The starting design is a nanobody directed at a protein adenylyltransferase, possibly a single domain of that enzyme. Nothing here is measured: all structures and outcomes come from computer prediction.

Target: MATEDISTRLAQLKPKLEQEYPISELGIFGSYARGEQQPDSDLDILVAFDKPVTLFDLVRLENELTEELGIEVDLVTKDSLKPRVESRVRDDLVML

Starting design: QVQLVESGGGLVQAGGSLRLSCAASRSNLRIFLMGWYRQAPGKQRELVADIFRSGNTYYADSVKGRFTIARDNAKNTAYLQMNSLKPEDTAVYYCNAFKLFAPGYELWGQGTQVTVSS

Here is the predicted structure of the unmutated complex.
Amino acid sequence: MATEDISTRLAQLKPKLEQEYPISELGIFGSYARGEQQPDSDLDILVAFDKPVTLFDLVRLENELTEELGIEVDLVTKDSLKPRVESRVRDDLVML
Amino acid sequence: QVQLVESGGGLVQAGGSLRLSCAASRSNLRIFLMGWYRQAPGKQRELVADIFRSGNTYYADSVKGRFTIARDNAKNTAYLQMNSLKPEDTAVYYCNAFKLFAPGYELWGQGTQVTVSS
Repeated sequence: MATEDISTRLAQLKPKLEQEYPISELGIFGSYARGEQQPDSDLDILVAFDKPVTLFDLVRLENELTEELGIEVDLVTKDSLKPRVESRVRDDLVML
Repeated sequence: QVQLVESGGGLVQAGGSLRLSCAASRSNLRIFLMGWYRQAPGKQRELVADIFRSGNTYYADSVKGRFTIARDNAKNTAYLQMNSLKPEDTAVYYCNAFKLFAPGYELWGQGTQVTVSS
């Protein structure tokens, strides 16, 4: 699936997700953001929240995204990233 | 307290290869960024490579093209394949796992010595 198609589908899902989760930022990074994905590539999604969420919430959100997009999703929270890794993720990042 | 166990270190001639393994006793690695750091005597610990669950990787410039990081999430194991080894690669190599969900925390292995002789 092309990067533009994924971005469009995520943008369409974002309002529903924001009703269910306190999402403040949502973006794509990694191979899909670079257009280098293979058919079996996982989709890297960066998420930020403006309120605390549980591990169960994160697993549920990840599963919902995988189901809606038909692609395995690897969900990453923004505030957990080390500074060096954050800068490299930011180089790829496509915000929605 | 340490939940990561490294193996595969040792003495090798310059130009040789080693494969480091890091096994995690905790079972849920899907939320961890896995990495390898190294520290030579008298030097600061430095990042060598890290890898997301998705397979997205980052390498230090000094090892690009020679080292490959991989992970096997089913086995809770990360690997560092080290090829074309140089004496400058001599260091203690540490496995690191960083929890990607807030609040973040790190797990460190005890380290494994890699010595590259000329």

Residues are numbered sequentially along each chain, without an antibody numbering scheme. The binder's CDR2 meets a target strand around Asp74, while CDR3 runs past target Thr77 and reaches Leu55 and Leu58 on a helix. CDR1 touches target Glu62 and Val85. Each round edits the reference, meaning the best design so far.

## Round 1

My budget covers only variants predicted to improve binding. Does Lys99Asn qualify?

Result: It qualifies; predicted binding goes up, and it becomes the reference. In CDR3, Lys99 only grazes target Ser80, and Asn99 has no lasting contact. Binder Phe32 and Asn56 gain packing on target Val76 and Gly30, while Phe98 and Leu100 lose contacts with target Ser80. The benefit may be indirect.

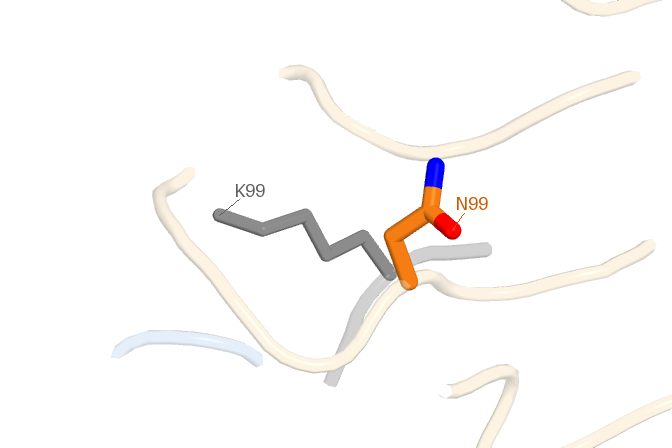
Lys99Asn, with no target residue near enough to draw; close-ups show old side chains gray, new ones orange and target residues blue. Dashes in these pictures mark polar contacts in a single prediction; the text counts only contacts that most of the models share.

## Round 2

How does Asn56Ser/Pro103Gly compare with the reference in predicted affinity?

Result: It outperforms the reference in the model, and both edits carry forward. In CDR2, Ser56 trades asparagine's hydrogen bond to target Arg34 for bonds to target Asp44 and the Ser31 backbone. In CDR3, Gly103 bonds to target Ser80 through its backbone, where proline made no stable contact. Either edit could be responsible.

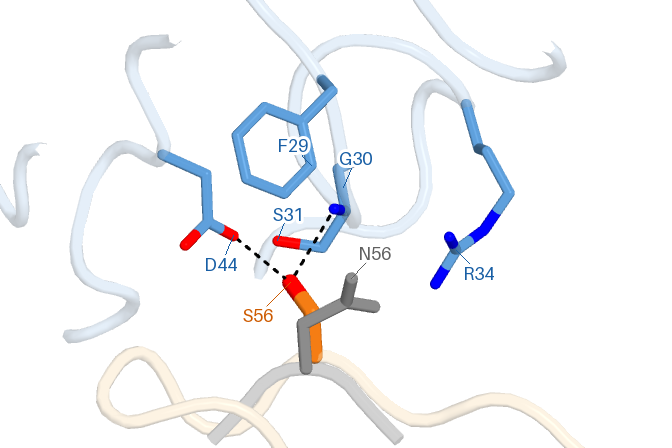
Asn56Ser with target Gly30, Ser31, Arg34 and Asp44.

## Round 3

Would dropping Phe52Leu from the panel mean missing a better predicted binder?

Result: No, drop it; predicted binding declines. Phe52 in CDR2 packs against target Phe29 and Val89, but leucine reaches only Phe29. The broad ring probably spans this hydrophobic patch better.

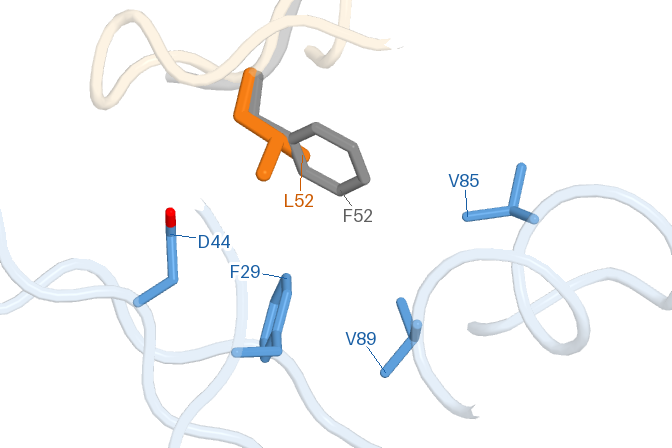
Phe52Leu with target Phe29, Val85 and Val89.

## Round 4

Does Ser54Met do anything to predicted binding?

Result: Yes, it weakens it greatly in the model, which cannot place the binder reliably. Ser54 in CDR2 rests against target Asp42 and hydrogen-bonds to Asp44 and, through its backbone, Asp74. Methionine lacks the hydroxyl and is probably too bulky for this acidic niche.

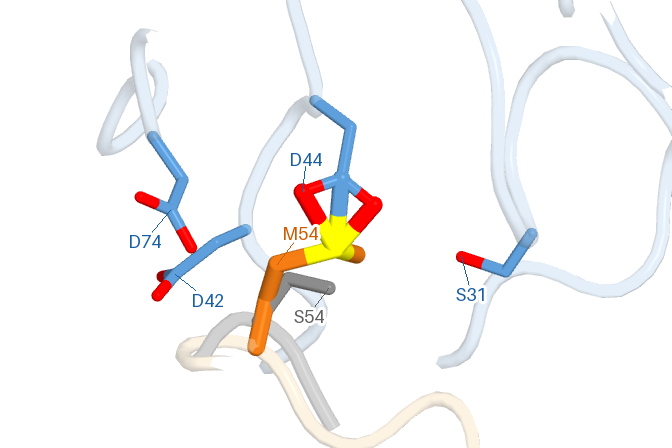
Ser54Met with target Asp42, Asp44 and Asp74.

## Round 5

Is Phe101Leu a gain or a loss for predicted binding?

Result: Seemingly a loss. Phe101 in CDR3 contacts target Leu55, Leu58, Val59, Glu62 and Leu75, and its backbone bonds to target Thr77. Leucine retains only Leu55 and Leu58, suggesting that it underfills this largely hydrophobic pocket.

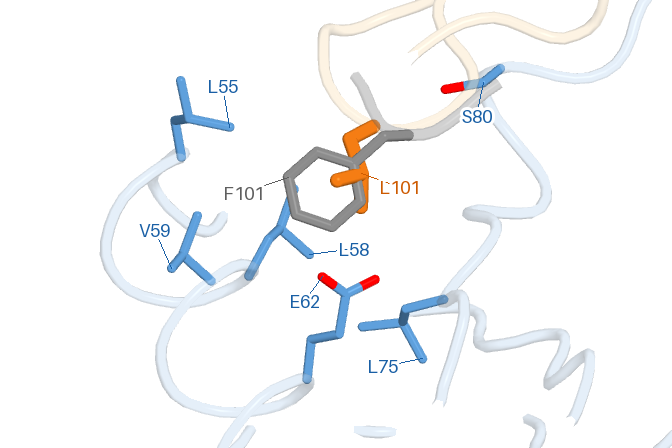
Phe101Leu with target Leu55, Leu58, Val59, Glu62 and Leu75.

## Round 6

Does Phe52Leu/Phe101Leu qualify as an improvement in predicted binding?

Result: It doesn't; predicted binding falls sharply, with no dependable pose. Each edit alone costs hydrophobic contacts, and shrinking both rings probably loosens the CDR2 and CDR3 anchors at once.

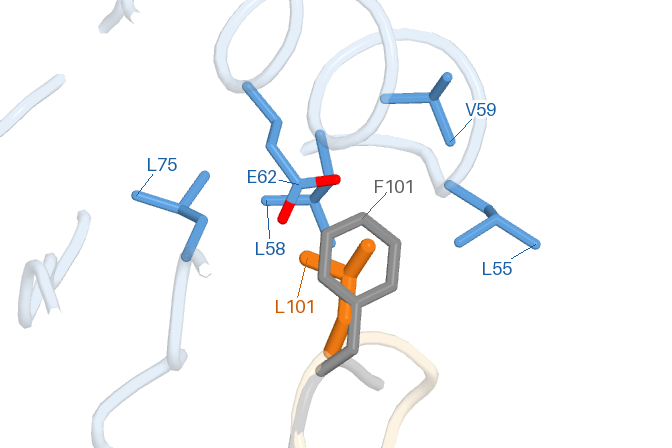
Phe101Leu with target Leu55, Leu58, Val59 and Leu75.

## Round 7

Where does Leu33Met/Gly104Asn stand against the reference in modelled affinity?

Result: It falls short in the prediction. In CDR1, Met33 packs on target Val85 just as leucine does. In CDR3, Asn104 gives up glycine's faint contact with target Ser80 and Lys82. Binder Phe101 and Gly103 lose backbone bonds to the target, though Leu100 gains one. The loop may shift, but neither edit can be singled out.

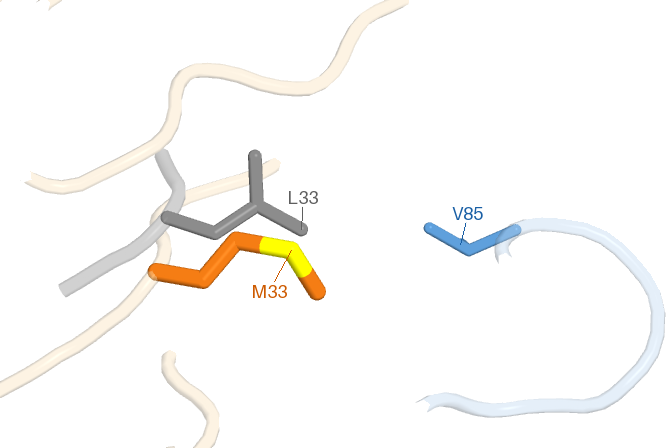
Leu33Met with target Val85.

## Round 8

If I set Leu100Asp aside, do I miss a better predicted binder?

Result: No; predicted binding declines steeply, and the pose becomes uncertain. Leu100 in CDR3 lies against target Val76, Ser80 and Leu81 while its backbone pairs with target Thr77. Burying a charge on this mostly nonpolar surface is probably costly.

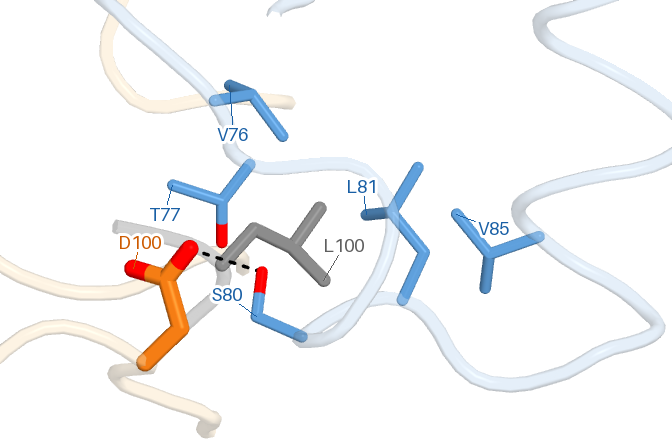
Leu100Asp with target Val76, Thr77, Ser80 and Leu81.

## Round 9

Does Ser54Val/Gly104Thr change predicted binding at all?

Result: Yes, it is computed to weaken it severely, leaving no trustworthy pose. Valine removes the hydroxyl that bonds to target Asp44, and threonine adds a branched side chain to CDR3 near target Ser80 and Lys82. The outcome echoes Ser54Met, although either edit may contribute.

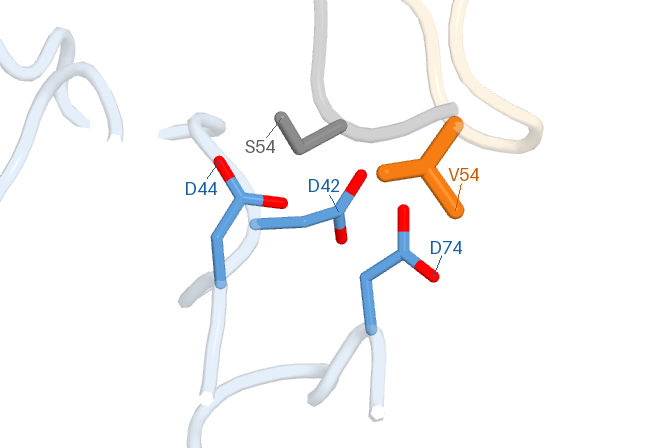
Ser54Val with target Asp42, Asp44 and Asp74.

## Round 10

Would you call Gly104Arg a gain or a loss for predicted binding?

Result: Apparently a loss. Arginine finds no stable target contact, while binder Leu47 and Ser56 lose packing on target Arg88 and Gly30. The salt bridge to target Glu62 passes from binder Arg53 to Arg30. Glycine may allow a loop shape that larger residues disturb.

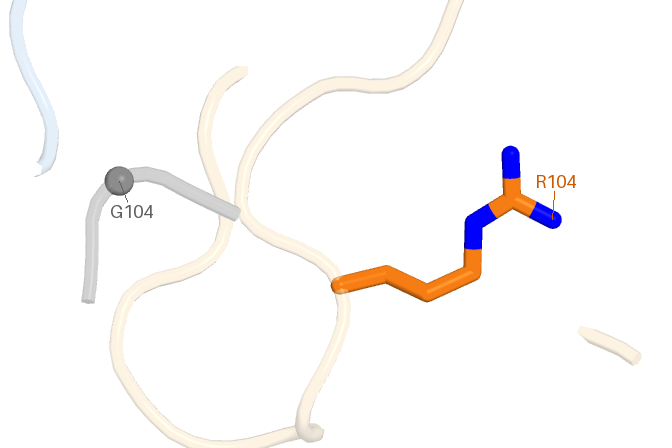
Gly104Arg, with the old binder laid onto the new pose and no target residue near enough to draw.

## Round 11

Does Asp50Phe/Phe52His earn a place in a budget reserved for predicted gains?

Result: It doesn't; predicted binding drops heavily, and no convincing pose emerges. In CDR2, Phe50 cannot form aspartate's salt bridge with target Arg88, and His52 is a more polar partner for target Phe29 and Val89. Both changes plausibly hurt, but their shares are unknown.

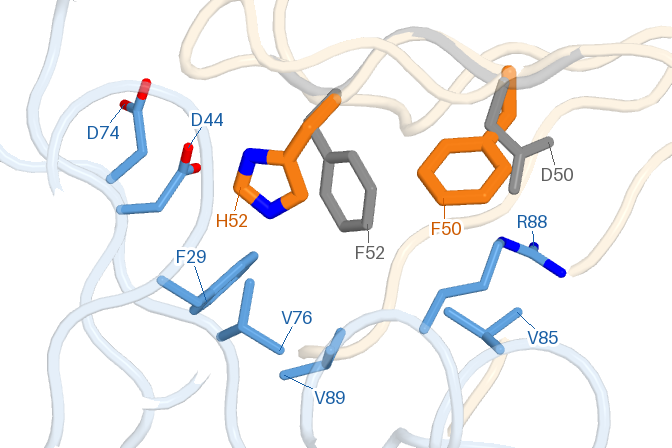
Asp50Phe/Phe52His laid onto the earlier design's pose, with target Phe29, Arg88 and Val89.

## Round 12

How does the predicted affinity of Thr57Asp compare with the reference?

Result: It is modelled to fall short. Thr57 in CDR2 only brushes target Arg34, whereas Asp57 bonds to it through the backbone. Binder Arg30 gains salt bridges too, but Arg53, Ser54 and Leu100 lose contacts with target Glu62, Asp74 and Val76, respectively. Those losses may outweigh the gains.

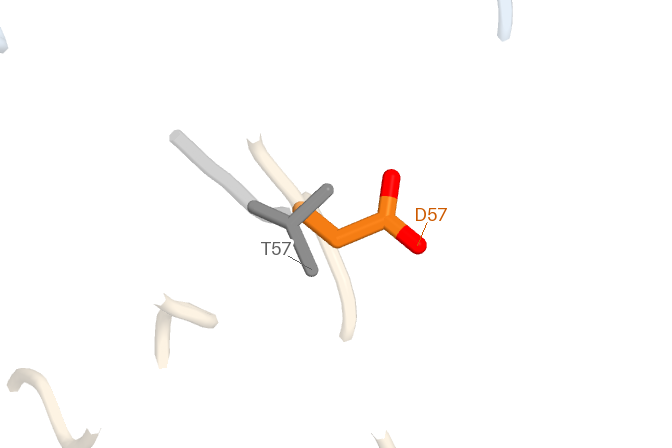
Thr57Asp, with no target residue close enough to show.

## Round 13

Would leaving out Arg53Asn cost me a better predicted binder?

Result: No; predicted binding is far weaker, without a reliable pose. Arg53 in CDR2 forms salt bridges with target Glu62 and Asp74. Short, neutral asparagine probably lacks both the reach and the charge these acids favor.

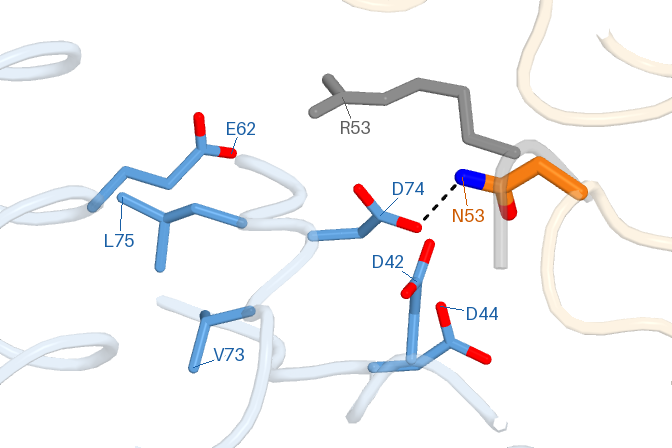
Arg53Asn with target Glu62, Val73 and Asp74.

## Round 14

Does Tyr58Asn have any effect on predicted binding?

Result: Yes, the model weakens it markedly and cannot settle on a pose. Tyr58 in CDR2 hydrogen-bonds to target Arg34 and Asp92 and packs against Arg88 and Asp92. Asparagine is polar too, but probably too short to do both jobs.

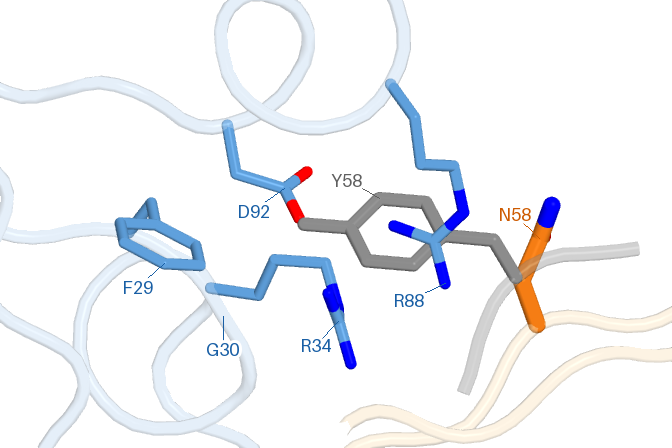
Tyr58Asn with target Arg34, Arg88 and Asp92.

## Round 15

For predicted binding, is Ser56Asp a gain or a loss?

Result: A loss, it seems. Aspartate gains a salt bridge with target Arg34 but gives up serine's contacts with target Gly30, Ser31 and Asp44. It also sits near target Asp44 and Asp92, whose repulsion probably offsets the new bridge.

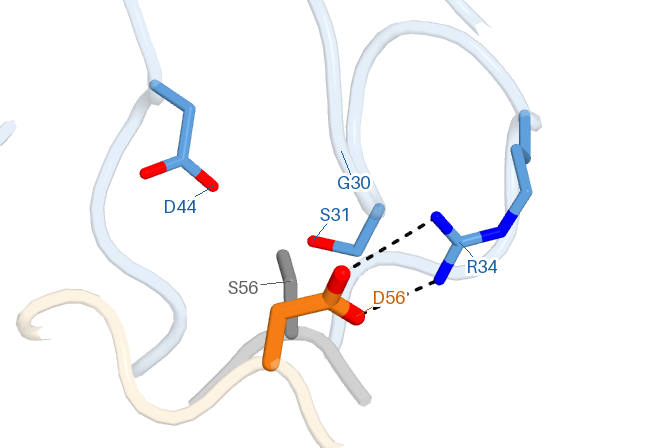
Ser56Asp with target Gly30, Ser31, Arg34 and Asp44.

## Round 16

Does Tyr58Ala qualify as a predicted gain in binding?

Result: It doesn't; predicted binding goes far down, with no credible pose. Alanine removes both the ring that lies on target Arg88 and the hydroxyl available to target Arg34 and Asp92. Together with Tyr58Asn, this suggests the site needs tyrosine's reach.

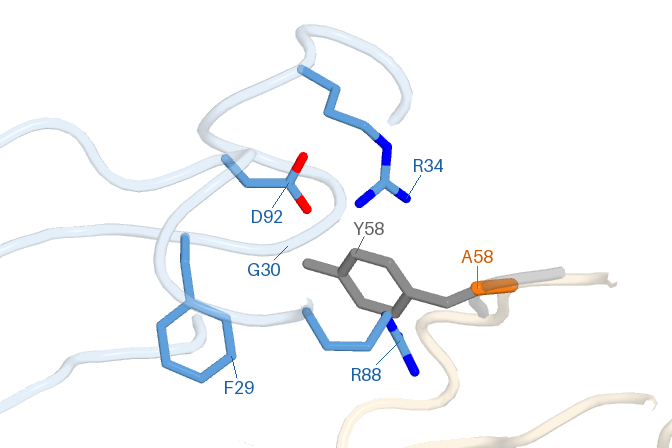
Tyr58Ala with target Arg34, Arg88 and Asp92.

## Round 17

How does Phe98Thr measure up to the reference in predicted affinity?

Result: It is predicted to outperform it by a wide margin and becomes the reference. In CDR3, Phe98 packs on target Lys82 and Val85; threonine keeps only Lys82, and binder Gly104 gains a backbone bond to that lysine. Removing the ring may let the loop settle, though the contacts hardly explain so large a gain.

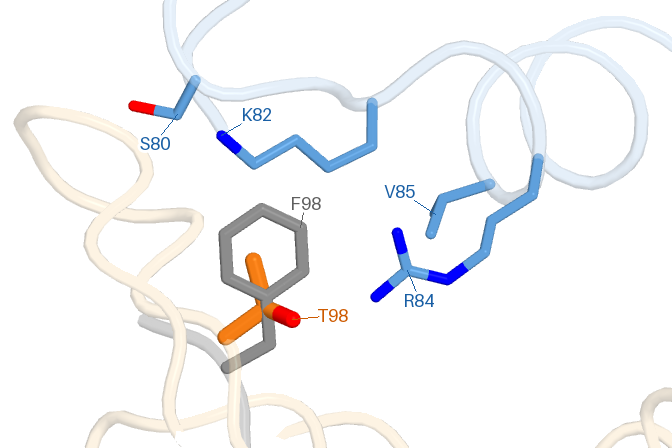
Phe98Thr with target Ser80, Lys82, Arg84 and Val85.

## Round 18

With binder Thr98 in place, would dropping Phe101Leu mean missing a better predicted binder?

Result: No, drop it; predicted binding declines. Leucine now reaches target Leu75 as well as Leu55 and Leu58, but still loses Val59, Glu62 and the backbone bond to Thr77. The pocket again appears underfilled.

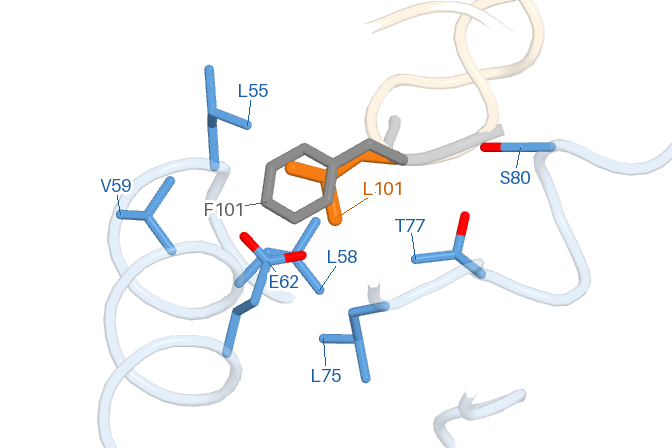
Phe101Leu with target Leu55, Leu58, Val59, Leu75 and Thr77.

## Round 19

Does Phe101Met do anything to predicted binding?

Result: Yes, it weakens it in the model. Methionine keeps only target Leu55 and Leu58 among the ring's partners, although binder Leu100 gains a backbone bond to target Ser80. As with leucine, being hydrophobic seems insufficient without the ring's breadth.

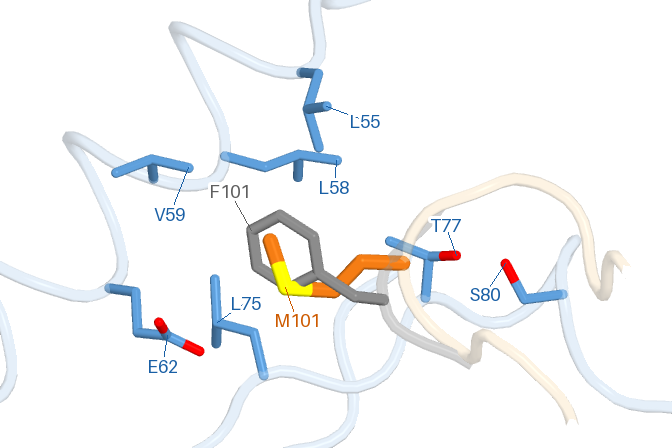
Phe101Met with target Leu55, Leu58, Val59, Leu75 and Thr77.

## What the target wants

The best design overall comes from round 17 and carries Asn56Ser/Phe98Thr/Lys99Asn/Pro103Gly. Its interface is modelled with confidence, and it is predicted to bind far better than the start.

Final design: QVQLVESGGGLVQAGGSLRLSCAASRSNLRIFLMGWYRQAPGKQRELVADIFRSGSTYYADSVKGRFTIARDNAKNTAYLQMNSLKPEDTAVYYCNATNLFAGGYELWGQGTQVTVSS

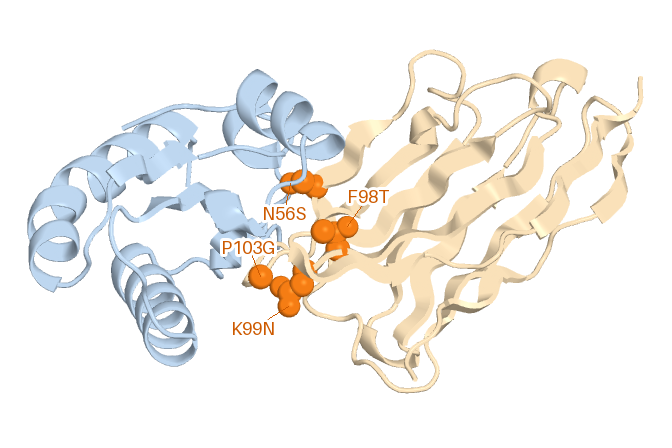
The final complex, with the target pale blue, the binder pale orange and side chains that differ from the start as orange spheres.

In CDR2, the predictions favor Phe52 against target Phe29 and Val89, positive Arg53 between target Glu62 and Asp74, small polar Ser54 and Ser56 beside target Asp44, and Tyr58 spanning target Arg34, Arg88 and Asp92. Binder Asp50 pairs with target Arg88, though it is never edited alone.

In CDR3, they favor hydrophobic Leu100 on target Val76 and Leu81, and aromatic Phe101 in the pocket around target Leu55, Leu58 and Leu75. Threonine is preferred to phenylalanine at binder position 98, and asparagine to lysine at 99. Gly103 and Gly104 supply backbone bonds to target Ser80 and Lys82.

The predictions argue against shrinking the binder's rings at 52, 58 or 101, removing the charge at 53, putting larger nonpolar residues at 54, enlarging 104, or placing aspartate at 56, 57 or 100.